# Design review: an antibody Fv against a Polarella glacialis MYC/MYB domain protein

The starting design was an antibody Fv directed at the transcription factor MYC/MYB N-terminal domain-containing protein of Polarella glacialis. All structures and binding effects were computed, not measured. Numbering is sequential along each chain.

Target: MAQADVEQACKESGACYAVYWGFDEAAKVLKPMAHFNPAERIAAVKAKTGKDDLFTTESYKFTMKPGEGSVGRTYASGEPSFFQDVDALPQDSFLRKDIAKQFGIVSIAMKPFGKGVLEVGSAVKWDVCDWASSQC

Starting design: VH: EVKLVESGGGLVQPGGSLKLSCATSGFTFSNNYMYWVRQNSEKRLEWVAFIRYDGSEIFYADIVKGRFTISRDNAKNTLYLQMSRLKSEDTAMYYCTRFDPNLYYDNDKEYRTYDWGQGTLVTVSA VL: DIQMTQTTSSLSASLGDRVTISCRASQDVYGILNWYQQKPDGTVKLLIFYAKYLQSGVPSRFSGSGSGTDYSLTISNLEQEDIATYFCQQKTASSSTFGGGTKLEIL

Predicted complex (target, then binder):
Amino acid sequence: MAQADVEQACKESGACYAVYWGFDEAAKVLKPMAHFNPAERIAAVKAKTGKDDLFTTESYKFTMKPGEGSVGRTYASGEPSFFQDVDALPQDSFLRKDIAKQFGIVSIAMKPFGKGVLEVGSAVKWDVCDWASSQC
Amino acid sequence: EVKLVESGGGLVQPGGSLKLSCATSGFTFSNNYMYWVRQNSEKRLEWVAFIRYDGSEIFYADIVKGRFTISRDNAKNTLYLQMSRLKSEDTAMYYCTRFDPNLYYDNDKEYRTYDWGQGTLVTVSA
Amino acid sequence: DIQMTQTTSSLSASLGDRVTISCRASQDVYGILNWYQQKPDGTVKLLIFYAKYLQSGVPSRFSGSGSGTDYSLTISNLEQEDIATYFCQQKTASSSTFGGGTKLEIL
Repeated sequence: MAQADVEQACKESGACYAVYWGFDEAAKVLKPMAHFNPAERIAAVKAKTGKDDLFTTESYKFTMKPGEGSVGRTYASGEPSFFQDVDALPQDSFLRKDIAKQFGIVSIAMKPFGKGVLEVGSAVKWDVCDWASSQC
Repeated sequence: EVKLVESGGGLVQPGGSLKLSCATSGFTFSNNYMYWVRQNSEKRLEWVAFIRYDGSEIFYADIVKGRFTISRDNAKNTLYLQMSRLKSEDTAMYYCTRFDPNLYYDNDKEYRTYDWGQGTLVTVSA
Repeated sequence: DIQMTQTTSSLSASLGDRVTISCRASQDVYGILNWYQQKPDGTVKLLIFYAKYLQSGVPSRFSGSGSGTDYSLTISNLEQEDIATYFCQQKTASSSTFGGGTKLEIL
């Protein structure tokens, strides 16, 4: 799915990353199909961890069924979601809690997009997210 | 404190019209999806209409389509339902409800903003 | 349309009891299911969202469970204030429908 869409979502939201979760018709799950990180985010994570791993690249290890986790619920409900602090969410509500903490992701917004879910997130706490309440 | 206050209900004959209003306070109305939900005399709940926070997208239940019009005035923080060609089966308590997709925590718990008003009664009787 | 069925329309129980209210969907609703309490004065309050998560401010004696087509609301240690009608609602991307309600009375 469109690389330009994740780049645009990241730019428009001021996020430190974006991920597109596409619905795989054969497997009947949502999985990452495109992602974007600004160069400054990549450099900051490399400087802190000494590794090339990112929240986005680690997210490829996850798939979500409709209704499963925050991504699966956004897909199944058709409602956008905004989480000011994902560390406060129950583990079964946000399946990537451990890697979000590892990579310092604080706020995440999601909305239905195409045949999937478009996600942006920030290492700085967002009080509100107008991006989440709009349609792409 | 979140408030949704419906008004404009009353007694009307079949074929008649009414306009319902929902005055809101205690939240940012222009960020909210808004809905009308009704409850008939048999206590059944039924979604009636939806309007996006900016008014750009509107959906109706099939049974009211073409007869009801949902609208909003973001400057006045008010939701409306114009009802026309009313039928006896439209007799119900009409509730205004909201949803803000911005998720806010209360005591470190996930919170959903599915708030309801107290309702306004519409009676359609010959 | 997705049909939501609450087969028990009325239920009587004693203070301190545990009751379970069932809700069945005509097709998978993926856990996108809310439970509401309607008090006798008509006031409606969200109790549970996404089948199992307790809304802030709702007593912990309320809990939700289920998946697929079968969902339940459990109320433990019933109190006088729990006299109400309880509704399930599915709210998937294409539709929203409610169950017929279960009226709870305390003996």

Heavy-chain CDR3 lay along the target from Glu79 to Leu89, with heavy-chain CDR2 beside target Ser133 to Gln135. The light chain covered target Arg73, Ala76 and Ser77 and formed salt bridges with target Glu79 and Asp92. Each step modified the template, meaning the best design so far.

## The CDR1 loops and their neighbours

Step 1 made heavy-chain Asn31Arg, where the asparagine had no stable target contact. The model indicated a stronger interface, and the variant became the template. The arginine grazed target Val128 and Asp130, while heavy-chain Arg112 gained a salt bridge with target Glu79. Either change may have helped.

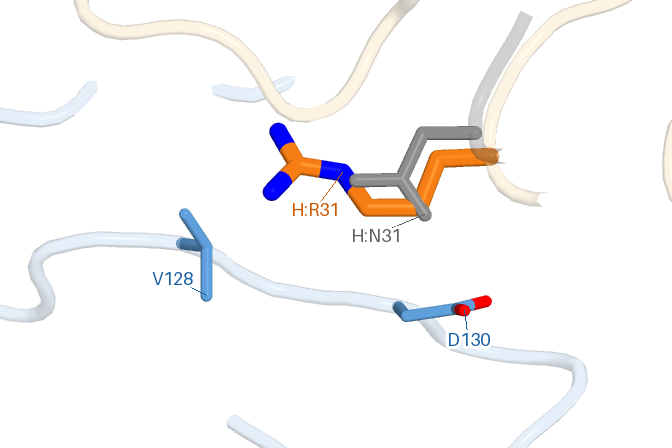
Heavy-chain Asn31Arg, with the old side chain gray, the new one orange, and target Val128 and Asp130 blue. Throughout, dashed lines are the polar contacts of just the one model drawn; the text counts only contacts that most of the models share.

Step 2 paired heavy-chain Tyr33His with light-chain Thr92Asn. The tyrosine had rested on target Pro80, and the threonine had brushed target Ala76 and Ser77. Following these substitutions, the Fv was predicted to bind far more weakly, and neither was kept. The asparagine settled against target Ser77, but the histidine hardly reached Pro80, and heavy-chain Arg112 and Tyr114 lost their bonds to target Glu79. The smaller ring may have loosened this patch, although it was not tested alone.

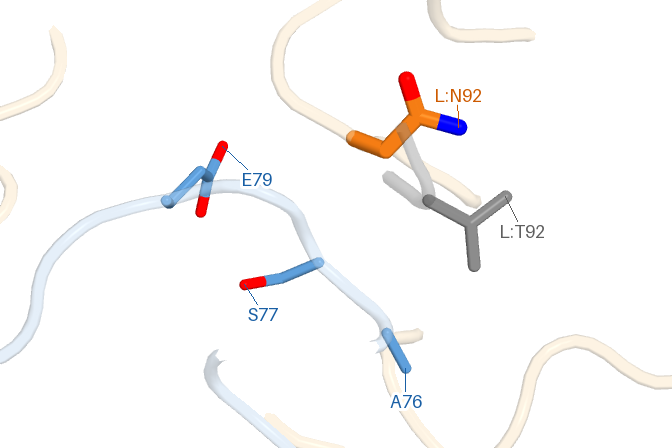
Light-chain Thr92Asn beside target Ala76, Ser77 and Glu79.

Step 3 combined heavy-chain Arg31Asn, Tyr33Phe and Arg112Asn with light-chain Lys52Tyr. In that order, the old residues had grazed target Val128 and Asp130, covered Pro80, and formed salt bridges with Glu79 and Asp92. Predicted binding dropped sharply, and the template stood. No reliable pose emerged, so the removal of both salt-bridging side chains was only a plausible cause.

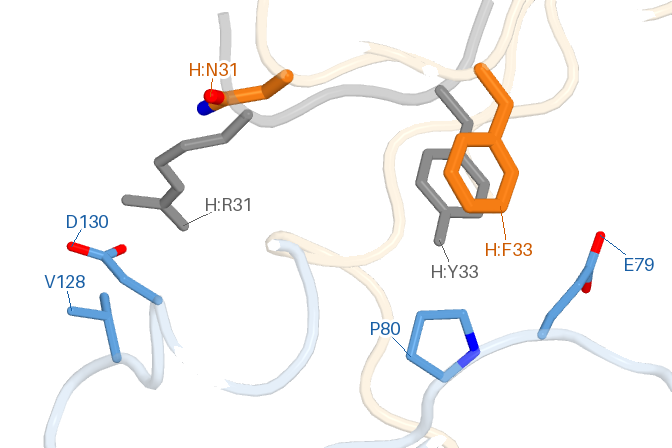
Heavy-chain Tyr33Phe and Arg31Asn with target Glu79, Pro80, Val128 and Asp130.

Step 4 made heavy-chain Leu103Ile and light-chain Tyr30Glu. The leucine had skimmed target Phe82, and the tyrosine had lain against target Pro66 and Ala76. So altered, the Fv was expected to bind far less readily, and the pair was discarded. The model could not place it with confidence. Putting a carboxylate against nonpolar residues may have been costly, but the isoleucine could also have contributed.

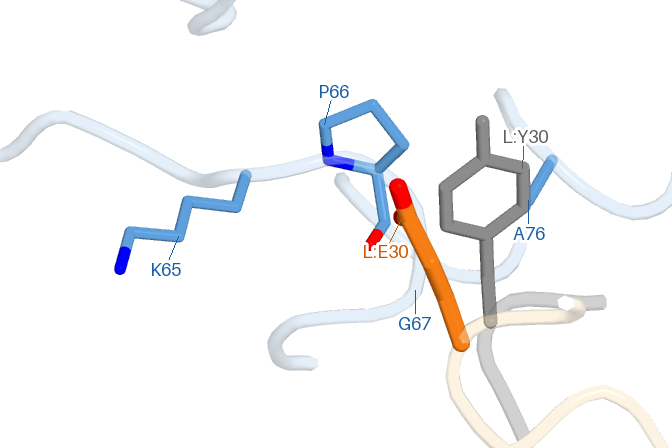
Light-chain Tyr30Glu, overlaid on the template's pose, near target Pro66, Gly67 and Ala76.

## Around target Pro80 and Leu89

Step 5 introduced heavy-chain Tyr33Trp and Glu110Phe. The tyrosine had covered target Pro80, while the glutamate had touched target Leu89 and hydrogen-bonded to Ser93. Modelled in complex, the variant appeared to be a stronger binder and became the template. The tryptophan spanned target Glu79 and Pro80, and the phenylalanine met target Leu89, Pro90 and Ser93. Heavy-chain Arg52 also gained hydrogen bonds to the backbone of target Ser133 and Ser134. Broader aromatic packing probably helped, though neither ring could be credited alone.

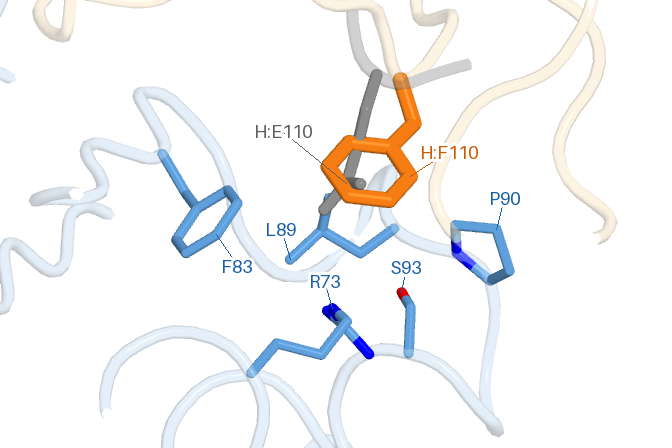
Heavy-chain Glu110Phe with target Leu89, Pro90 and Ser93.

Step 6, heavy-chain Trp33Ser, replaced the ring lying over target Glu79 and Pro80. Against the template, it was predicted to give a poorer binder and was not kept. The serine made no lasting contact, and heavy-chain Arg52 lost its bonds to the target backbone. This suggested that the large ring both supplied packing and steadied the neighbouring loop.

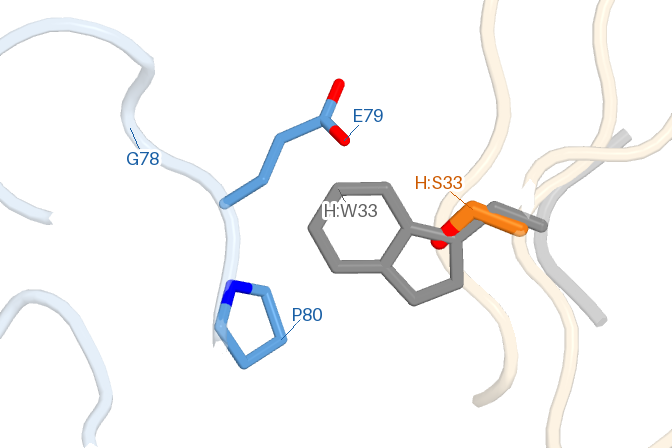
Heavy-chain Trp33Ser beside target Gly78, Glu79 and Pro80.

## Heavy-chain CDR3 and the surrounding loops

Step 7 made heavy-chain Tyr104Gln, where the ring had leaned on target Gln84. The model left interface strength about the same, and the template was retained. The glutamine hydrogen-bonded to the backbone of target Pro80 and lay against Ser81 and Phe82, apparently an even trade.

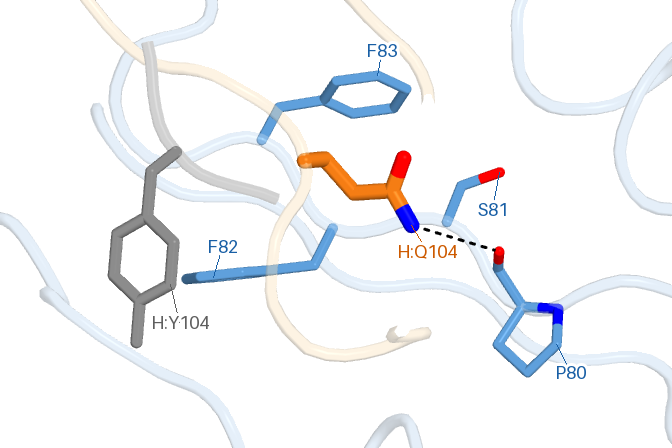
Heavy-chain Tyr104Gln near target Pro80, Ser81 and Phe82, with the template overlaid on the new pose.

Step 8 combined heavy-chain Tyr35Phe, Tyr104Phe, Asp108Tyr and Tyr114Arg. Heavy-chain Tyr35 had brushed target Glu79, and heavy-chain Tyr114 had both packed against it and hydrogen-bonded to it. The remaining tyrosine had touched target Gln84, while the aspartate had no regular partner. Following these substitutions, modelled binding was much weaker, and all were dropped. The arginine formed a salt bridge with target Glu79, but the new rings made little or no contact. Extra charge may have been a poor replacement for tyrosine packing, though no single cause was isolated.

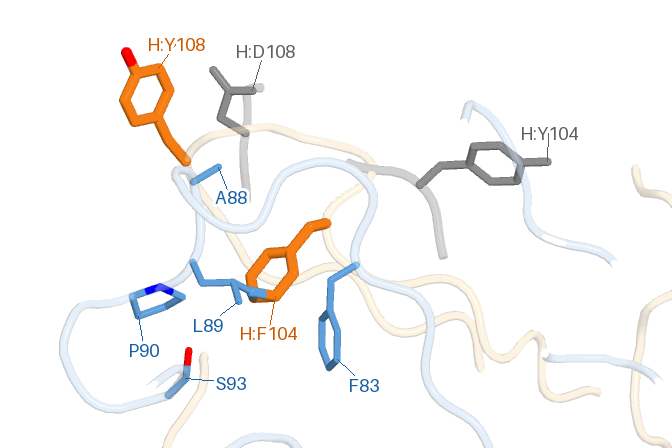
Heavy-chain Tyr104Phe and Asp108Tyr near target Phe83, Ala88 and Leu89, with the template overlaid on the new pose.

Step 9, heavy-chain Tyr105Leu, changed a residue nestled against target Phe83, Gln84 and Leu89. Predicted binding stayed roughly level, and the template was unchanged. The leucine only grazed target Gln84, but heavy-chain Tyr104 picked up target Phe82, perhaps compensating.

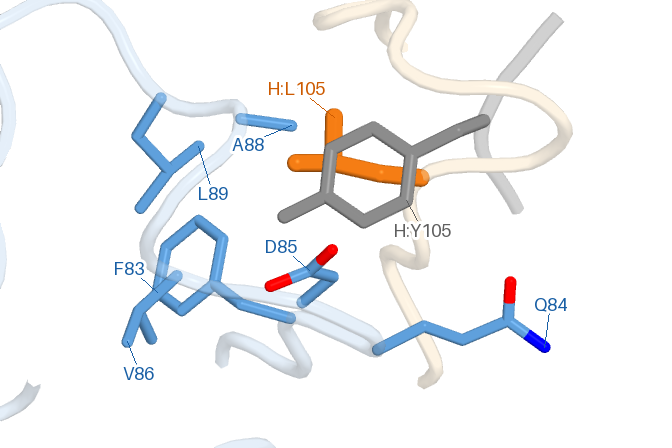
Heavy-chain Tyr105Leu with target Phe83, Gln84 and Leu89.

Step 10 made heavy-chain Trp33Asn and Phe110Tyr. The tryptophan had covered target Glu79 and Pro80, and the phenylalanine target Leu89, Pro90 and Ser93. The Fv was now expected to bind far less readily, and neither substitution was carried forward. The asparagine had no stable contact, while the tyrosine kept target Leu89 and hydrogen-bonded to Ser93 but lost Pro90. As in step 6, losing the tryptophan probably contributed.

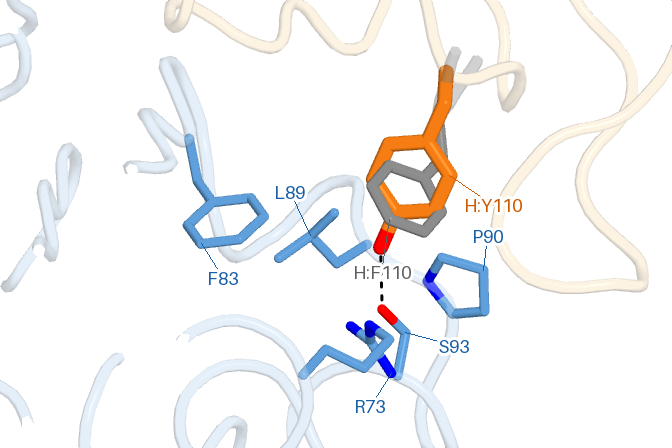
Heavy-chain Phe110Tyr beside target Leu89, Pro90 and Ser93.

Step 11 joined heavy-chain Ser56Ala, Asn102Gln and Asp108Tyr with light-chain Ala93Gly. The serine had hydrogen-bonded to target Gln135, and the asparagine had skimmed target Phe82, Cys129, Asp130 and Ser133. The aspartate had no steady partner, and the light-chain alanine had shared backbone hydrogen bonds with target Ala76 and Ser77. The modelled variant seemed a weaker binder and was set aside. The glutamine rested on target Phe82 and the tyrosine brushed Ala88, but the bonds to target Gln135 and Ser77 disappeared. Heavy-chain Arg52 also lost its backbone partners and heavy-chain Arg112 its salt bridge, so scattered polar losses may have added up.

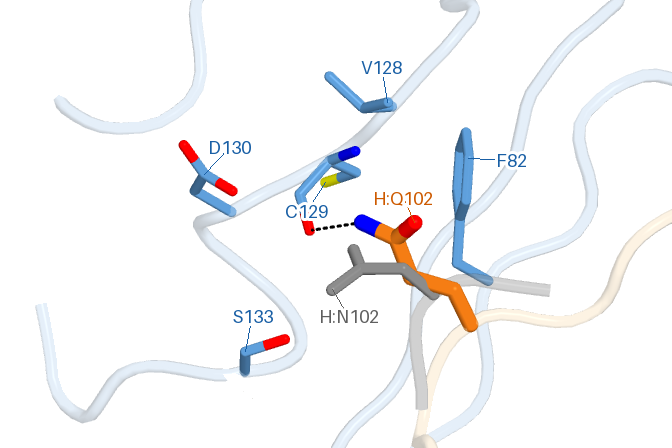
Heavy-chain Asn102Gln among target Phe82, Cys129, Asp130 and Ser133.

Step 12 combined heavy-chain Tyr53Val, Tyr104Asp and Tyr105Leu with light-chain Ser94Lys. The first tyrosine had engaged target Ser133 and Ser134, the second Gln84, and the third Phe83, Gln84 and Leu89. The serine had no lasting contact. Against the template, the set was predicted to give a better binder, and it was adopted. The aspartate lay against target Phe82 and Phe83 and hydrogen-bonded to the Gln84 backbone. The leucine met target Ala88, the valine grazed Ser133, and the lysine found no partner. The new backbone bond may have helped offset the lost ring contacts, but its share was not isolated.

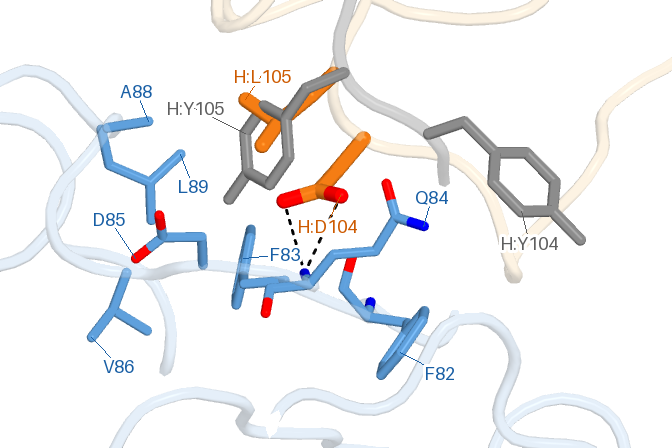
Heavy-chain Tyr105Leu and Tyr104Asp with target Phe82, Phe83, Gln84 and Ala88.

## The target edge at Val128 to Asp130

Step 13 made heavy-chain Phe99Trp and Asn102Trp with light-chain Lys91Arg and Ala93Leu. The phenylalanine and lysine had engaged target Glu79, the asparagine target Val128 and the Cys129 backbone, and the alanine the backbone of target Ala76. The model indicated a weaker interface, so the template stood. Three replacements preserved their contacts, while heavy-chain Trp102 pressed against target Phe82 and Cys129 without the former hydrogen bond. Heavy-chain Glu57, Pro101 and Asp104 each lost some packing, suggesting that the added bulk disturbed the fit.

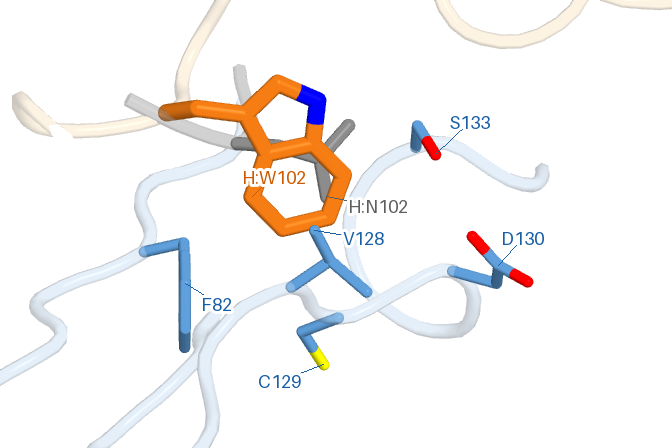
Heavy-chain Asn102Trp near target Phe82, Val128 and Cys129.

Step 14 made heavy-chain Arg31Asn, where the arginine by then lay against target Val128 and formed a salt bridge with Asp130. Following this reversion, the Fv was predicted to bind about as strongly as before, and the template kept its arginine. The asparagine only brushed target Asp130. Heavy-chain Pro101 gained a backbone bond to target Phe82 as heavy-chain Asp104 lost its bond to target Gln84. These contacts did not clearly explain why the arginine mattered less than in step 1.

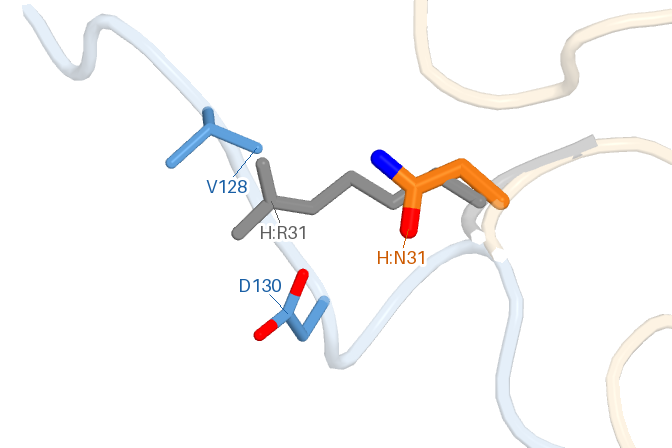
Heavy-chain Arg31Asn beside target Val128 and Asp130.

## The whole interface

The best design came from step 12, with a confidently modelled interface and far better predicted binding than the start. It carried heavy-chain Asn31Arg, Tyr33Trp, Tyr53Val, Tyr104Asp, Tyr105Leu and Glu110Phe, plus light-chain Ser94Lys.

Final design: VH: EVKLVESGGGLVQPGGSLKLSCATSGFTFSRNWMYWVRQNSEKRLEWVAFIRVDGSEIFYADIVKGRFTISRDNAKNTLYLQMSRLKSEDTAMYYCTRFDPNLDLDNDKFYRTYDWGQGTLVTVSA VL: DIQMTQTTSSLSASLGDRVTISCRASQDVYGILNWYQQKPDGTVKLLIFYAKYLQSGVPSRFSGSGSGTDYSLTISNLEQEDIATYFCQQKTAKSSTFGGGTKLEIL

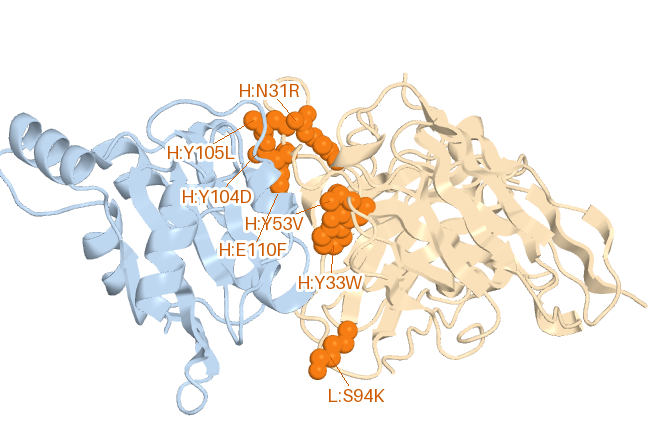
The final complex, with the target pale blue, the binder pale orange, and side chains that differ from the start as orange spheres.

The predictions favored a large aromatic at heavy-chain position 33, over target Glu79 and Pro80, with heavy-chain Arg112 and Tyr114 and light-chain Lys91 bonding to that glutamate. Within combined substitutions, they also favored heavy-chain Phe110 against target Leu89 and Pro90, and heavy-chain Asp104 near the target backbone. Heavy-chain positions 104 and 105 did not need rings, and heavy-chain Arg31 was dispensable in the final setting.

The clearest thing to avoid was a small polar residue at heavy-chain position 33. On the less certain evidence of combined changes, the predictions also favored keeping heavy-chain Asn102 compact, light-chain Tyr30 aromatic rather than acidic, and light-chain Lys52 positive opposite target Asp92.